The target was the bacterial CRISPR system Cms protein Csm2.

Target sequence: MQIKKFWKDKDKKQIEPDLFSEKAEELAKKIDDEGKGDKKTNKPSQIRKFFDEVLRFDSMLKANPSDFDNMLPYIKMLNAKAAYAEGRGLISRGFREFISSSLNLVRDKDDFNAFAGLFEAFIGYYKFYRRSEGGGR

Starting minibinder sequence: MSVEEELEKRSNEGLTPEDVENIKNFIKKLGSNSLEQAKEFAEYLKAFVKKNGGKLSDEEALDLGFGLLYLRKVDPKGFEEIIEELKQ

In silico complex, binder last:
Amino acid sequence: MQIKKFWKDKDKKQIEPDLFSEKAEELAKKIDDEGKGDKKTNKPSQIRKFFDEVLRFDSMLKANPSDFDNMLPYIKMLNAKAAYAEGRGLISRGFREFISSSLNLVRDKDDFNAFAGLFEAFIGYYKFYRRSEGGGR
Amino acid sequence: MSVEEELEKRSNEGLTPEDVENIKNFIKKLGSNSLEQAKEFAEYLKAFVKKNGGKLSDEEALDLGFGLLYLRKVDPKGFEEIIEELKQ
Repeated sequence: MQIKKFWKDKDKKQIEPDLFSEKAEELAKKIDDEGKGDKKTNKPSQIRKFFDEVLRFDSMLKANPSDFDNMLPYIKMLNAKAAYAEGRGLISRGFREFISSSLNLVRDKDDFNAFAGLFEAFIGYYKFYRRSEGGGR
Repeated sequence: MSVEEELEKRSNEGLTPEDVENIKNFIKKLGSNSLEQAKEFAEYLKAFVKKNGGKLSDEEALDLGFGLLYLRKVDPKGFEEIIEELKQ
């Protein structure tokens, strides 16, 4: 699923109104559907590994905001990690596209924080959809 | 040593036979020179990280090298942005 923007008005710090709600839920439904054909695809533990990395970067940026430019190459490496996971069948194309398109929008720490927020909202919806399958891995 | 054998040695001991097969199939999708190209990226990444005061293991670097090769195919813009950042 392609993410097109985070902001309604970035100068005013106004997040796109549906980003943490309808968009996050739409993403969760798509990723759950893409994983239904193979129990190893989009496992919650695999998705959690990516989220944990995003949280680690977000925490580091909150502690030291001036580090963004030094951290950016490592932040963008998440895109390569997602590509490797997709090629191995561990994540779906839609999840890799979520990571790739979101990282392509990140230009500063505020963009990254918006991405972390979207990912957190997605995780909340995804846990409910995946748990309802009765045998999620 | 073949590409498959090299990756199996570099893989975590916890990999199932199915995980190993998925990695082999992935490498085949990348093409005939994929190991050599991934190793070239891996060496560049290790040098970049070392220059910036960090350390990247051989295994992590090779995994990222394969990731970059696949990313170049499926997200050329994202690939180019990573390469641009590594040049700075």

All structures and outcomes here were computed, and none was tested by experiment.

## Candidate 1: L71V

The starting design was the first template, the best design so far against which an edit was judged. L71V shortened binder Leu71, which rested against target Asn79 and Ala83 from helix 4. With L71V in place, predicted binding fell sharply. No reliable complex emerged, perhaps because valine could not reach that surface.

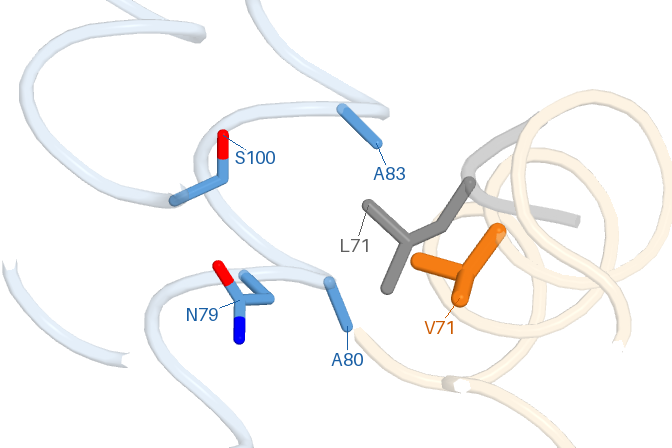
L71V near target Asn79 and Ala83, with the old side chain gray, the new one orange and target residues blue. Each close-up shows one of several predicted models, with close polar atoms joined by dashes; some don't hold up in repeat predictions, and the text doesn't count them.

## Candidate 2: G67Y

G67Y added a ring at binder Gly67, which grazed target Ala80, Ala83 and Tyr84 from helix 4. The candidate was predicted to bind far more loosely than the template. Its placement was uncertain, and the ring probably lacked room between the helices.

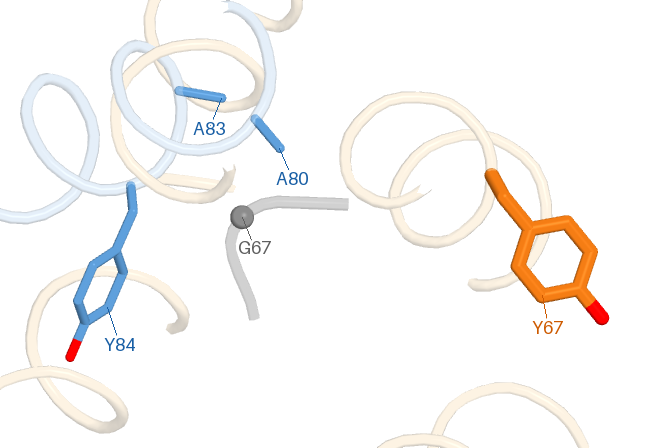
G67Y laid onto the template's pose, beside target Ala80, Ala83 and Tyr84.

## Candidate 3: F26N

F26N replaced binder Phe26, whose ring in helix 2 lay against target Tyr84, Gly87 and Arg88. Versus the template, F26N was predicted to bind far worse. No dependable arrangement was found, suggesting that a small amide could not replace a broad nonpolar face.

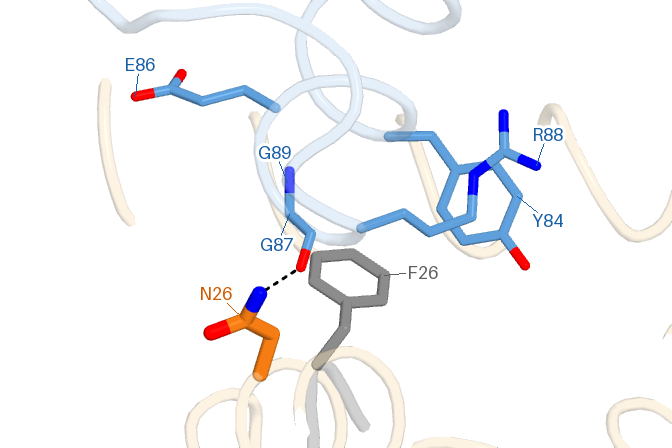
F26N beside target Tyr84, Gly87 and Arg88.

## Candidate 4: D63L

D63L removed the charge of binder Asp63 in helix 4, which touched and hydrogen-bonded to target Tyr84. For this variant, computed affinity declined steeply. The complex was poorly defined, possibly because leucine's side chain could not form that bond.

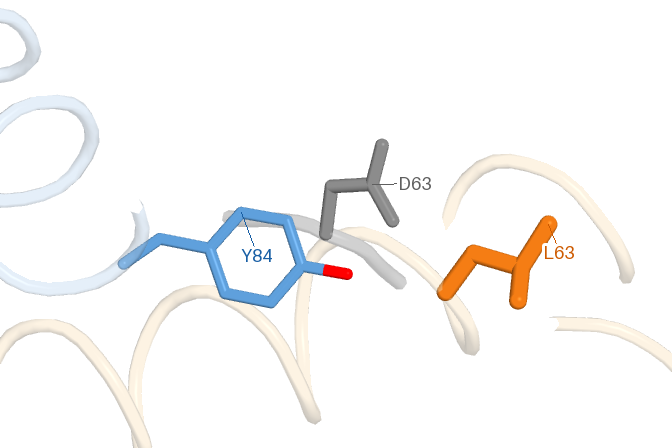
D63L laid onto the template's pose, beside target Tyr84.

## Candidate 5: G67M

G67M put a flexible side chain at binder Gly67, close to target Ala80, Ala83 and Tyr84. This binder was a much weaker predicted hit than the template. Like the tyrosine variant, it could not be placed reliably, which suggested that even flexible bulk did not fit.

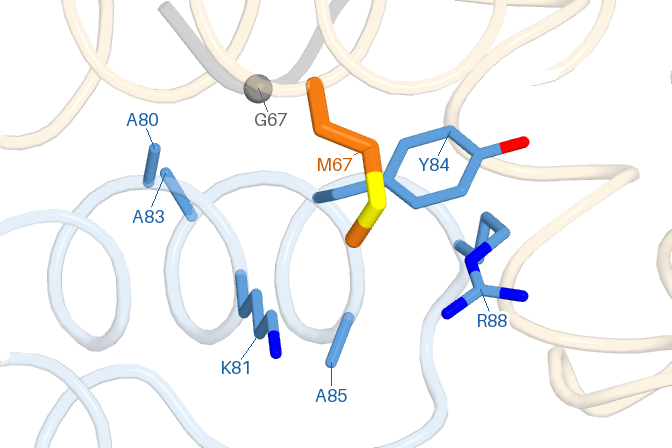
G67M laid onto the template's pose, near target Ala80, Ala83 and Tyr84.

## Candidate 6: L71Y

L71Y enlarged binder Leu71 where it met target Asn79 and Ala83. With L71Y in place, modelled binding dropped greatly. Its contacts could not be established. Since smaller and larger replacements both fared badly, the site seemed matched to leucine's shape.

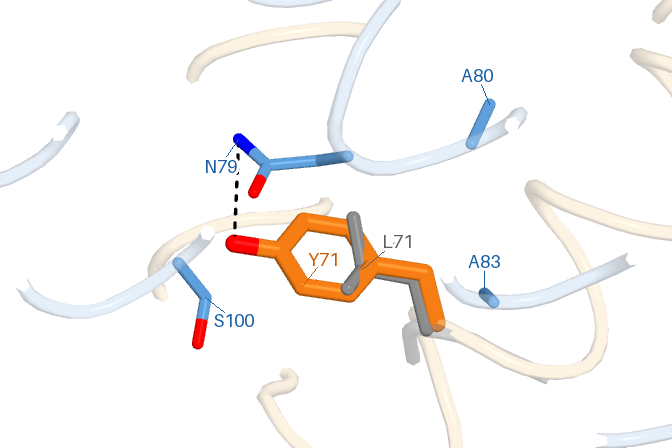
L71Y beside target Asn79 and Ala83.

## Candidate 7: F26Y

F26Y added a hydroxyl to binder Phe26, the ring against target Tyr84, Gly87 and Arg88. The prediction flagged it as probably far looser than the template. No trustworthy pose resulted. Together with F26N, this suggested a snug site intolerant of polar groups.

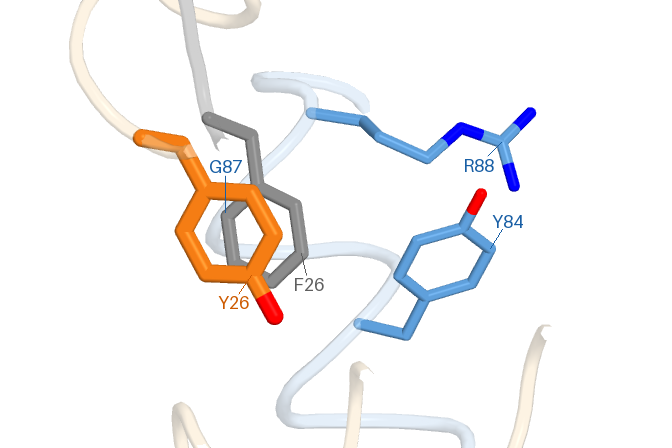
F26Y beside target Tyr84, Gly87 and Arg88.

## Candidate 8: E81Q

E81Q neutralized binder Glu81 in helix 5, which formed a salt bridge with target Lys76. Versus the still unedited template, E81Q was predicted to bind far better. Gln81 hydrogen-bonded to Lys76 and also contacted target Asn104, so an amide may have suited these neighbours better than a charge. The edit entered the template.

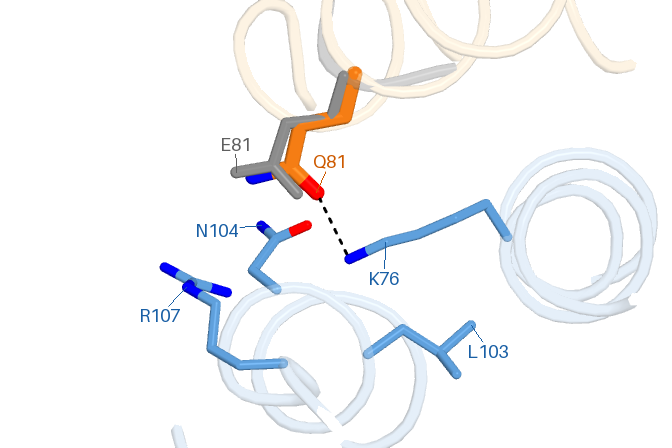
E81Q near target Lys76, Asn104 and Arg107.

## Candidate 9: I82V

I82V trimmed binder Ile82 in helix 5, which leaned on target Lys76 and Met77. For this variant, predicted affinity declined. Val82 kept Lys76 but no longer reached Met77, a loss of nonpolar contact that probably explained the result.

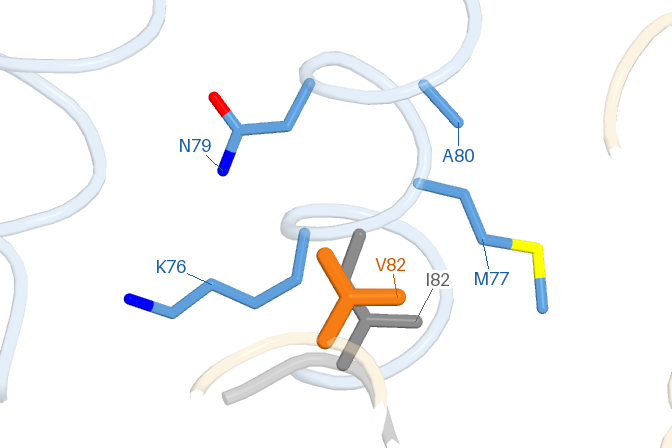
I82V beside target Lys76 and Met77.

## Candidate 10: V74L

V74L lengthened binder Val74, which met target Arg96 from helix 4. This binder was computed to be a far weaker hit than the template. Its position on the target was unresolved, and the longer side chain may have crowded the site.

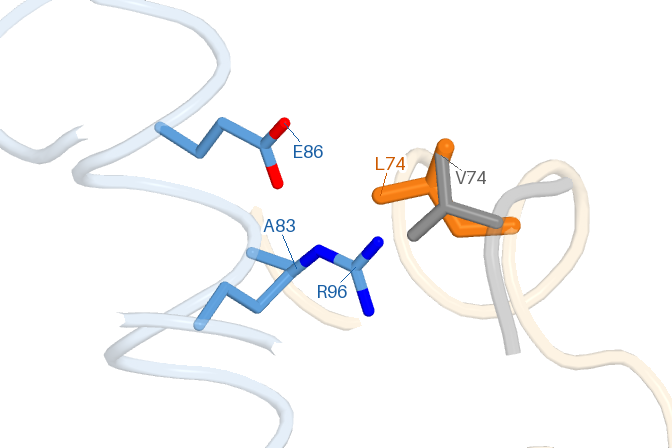
V74L near target Ala83, Glu86 and Arg96.

## Candidate 11: N22D

N22D introduced a negative charge at binder Asn22 in helix 2, which lightly brushed target Lys40 and Arg88. With N22D in place, predicted binding rose. Asp22 only grazed Arg88, so direct contacts did not explain the gain, although attraction to the nearby positive charges was plausible. The template now carried E81Q+N22D.

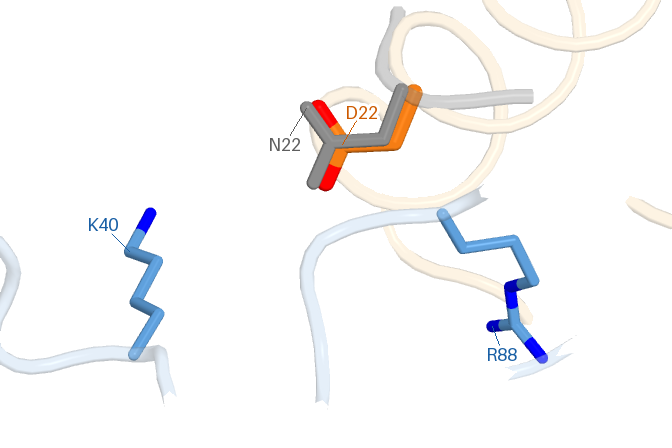
N22D near target Lys40 and Arg88.

## Candidate 12: V74K

V74K placed a positive charge where binder Val74 touched target Arg96. The candidate was expected to bind much more loosely than the template. Lys74 found no lasting partner, and losses elsewhere included the contacts of binder Leu71 and Asp75 with target Asn79. Repulsion from Arg96 may have contributed, but the result with neutral leucine suggested a need for compactness.

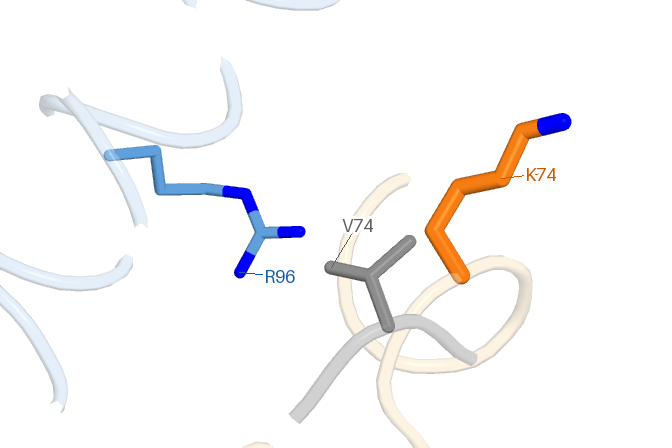
V74K beside target Arg96.

## Candidate 13: G78Y

G78Y added a ring at binder Gly78 in helix 5, which scarcely reached target Asn79 and Asn104. Versus the template, its modelled binding was far worse. Tyr78 lay against target Asn79, Ser100 and Asn104, hydrogen-bonding to Asn79 and the Ser100 backbone. Despite further gains elsewhere, binder Leu45 and Leu64 lost target Met77, and binder Leu71 lost Asn79. The ring probably made its contacts at the expense of existing packing.

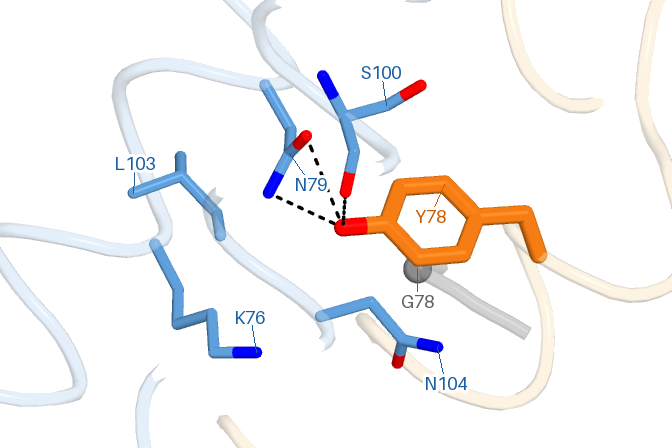
G78Y beside target Asn79, Ser100 and Asn104.

## Candidate 14: E85D

E85D shortened binder Glu85 in helix 5, which lay against target Leu72 and Pro73. For this variant, computed affinity declined markedly. Asp85 traded those contacts for a salt bridge with target Lys76. Among other shifts, binder Leu45 and Leu64 lost target Met77. Glutamate's reach apparently mattered more than the new charge pair.

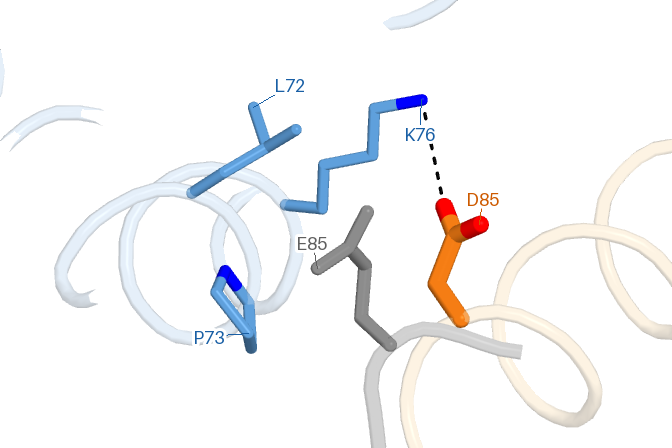
E85D near target Leu72, Pro73 and Lys76.

## Candidate 15: D63H

D63H replaced binder Asp63, the hydrogen-bond partner of target Tyr84. This binder was a weaker predicted hit than the template. His63 still touched Tyr84 but lacked the bond. As with D63L, the likely cost was the loss of aspartate as an acceptor.

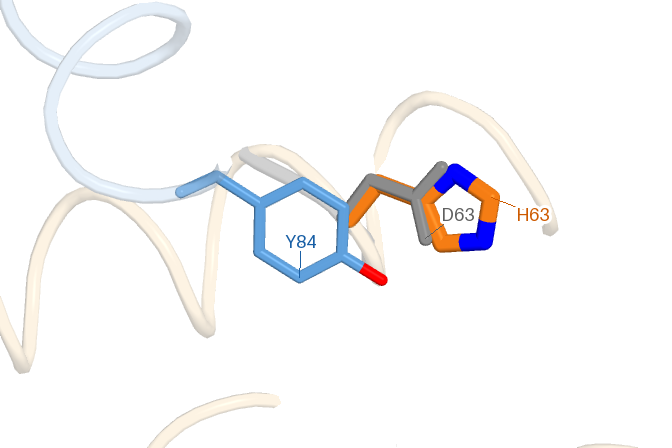
D63H beside target Tyr84.

## Candidate 16: I23L

I23L moved the branch point of binder Ile23 in helix 2, which contacted target Arg88. With I23L in place, predicted binding rose. Leu23 reached target Tyr84 as well as Arg88, and binder Phe26 regained its contact with Arg88. Leucine's shape probably let this cluster settle more closely, and the edit joined the template.

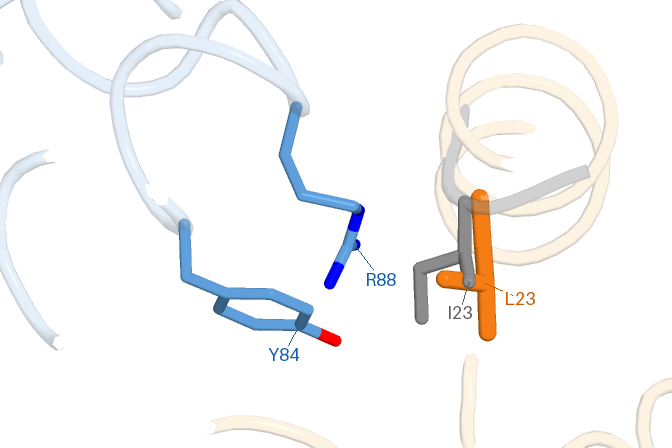
I23L beside target Tyr84 and Arg88.

## Candidate 17: S11K

S11K changed binder Ser11 in helix 1, which had no persistent contact with the target. In predicted binding, it was probably indistinguishable from the template. Lys11 also found no partner, presumably being too distant, and the edit was not kept.

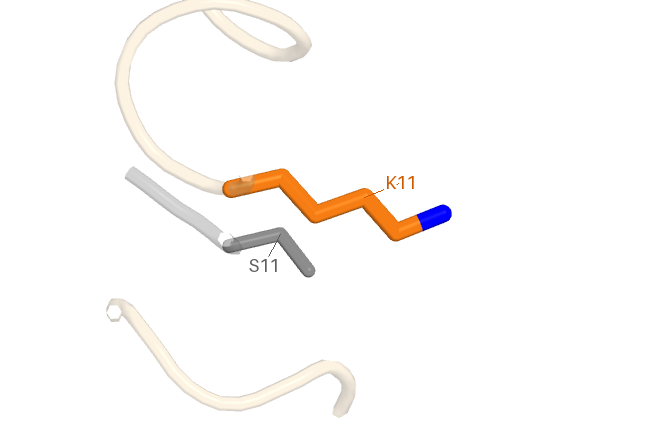
S11K, with no target residue close enough to draw.

## Candidate 18: I82Y

I82Y enlarged binder Ile82 against target Lys76 and Met77. Versus the template, I82Y was predicted to bind far worse. Tyr82 kept both partners, and new salt bridges formed elsewhere, but binder Leu45, Phe48 and Leu71 lost target Met77, Tyr74 and Asn79, respectively. Taken with I82V, this suggested that isoleucine filled the site without disturbing its neighbours.

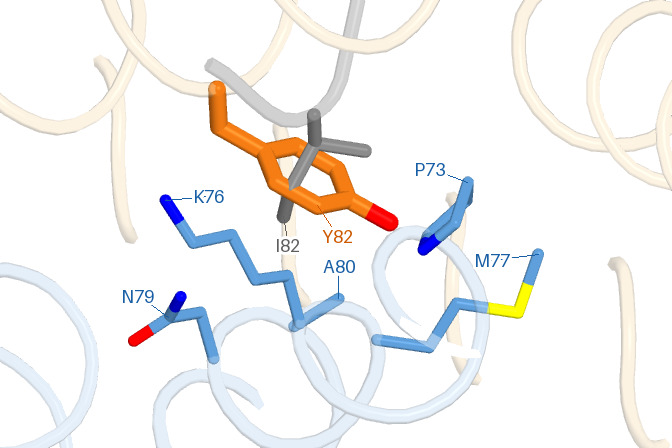
I82Y beside target Lys76 and Met77.

## What the predictions favored

The best design carried N22D+I23L+E81Q and was predicted to bind far better than the starting design, with a confidently modelled interface.

Final sequence: MSVEEELEKRSNEGLTPEDVEDLKNFIKKLGSNSLEQAKEFAEYLKAFVKKNGGKLSDEEALDLGFGLLYLRKVDPKGFEQIIEELKQ

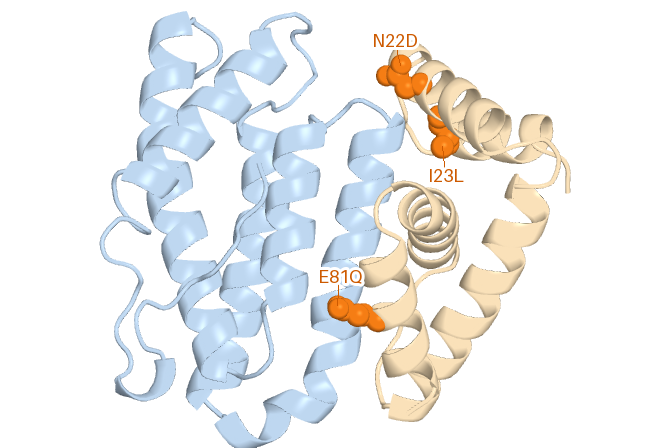
The final complex, with the target pale blue, the binder pale orange and the N22D+I23L+E81Q side chains as orange spheres.

The predictions favored a closely fitted, largely nonpolar face against the target's helical stretch from Leu72 to Arg88. Binder helix 4 fared best with glycine at 67, leucine at 71, a compact valine at 74, and an aspartate at 63 to hydrogen-bond with target Tyr84. Binder Leu23 and Phe26 covered target Tyr84 and Arg88, while binder Ile82 fitted target Lys76 and Met77. Binder Leu45, Phe48, Leu64, Phe66, Leu68 and Tyr70 also lined the interface but were never varied.

Among the binder's other polar positions, the predictions preferred neutral Gln81 beside target Lys76, the full length of Glu85 against target Leu72 and Pro73, and acidic Asp22, which formed a salt bridge with target Lys40 in the final model. They disfavored bulk at binder positions 67 and 78, polar groups at 26, and changes of size at 71, 74 and 82. New hydrogen bonds or salt bridges did not rescue candidates that lost existing packing.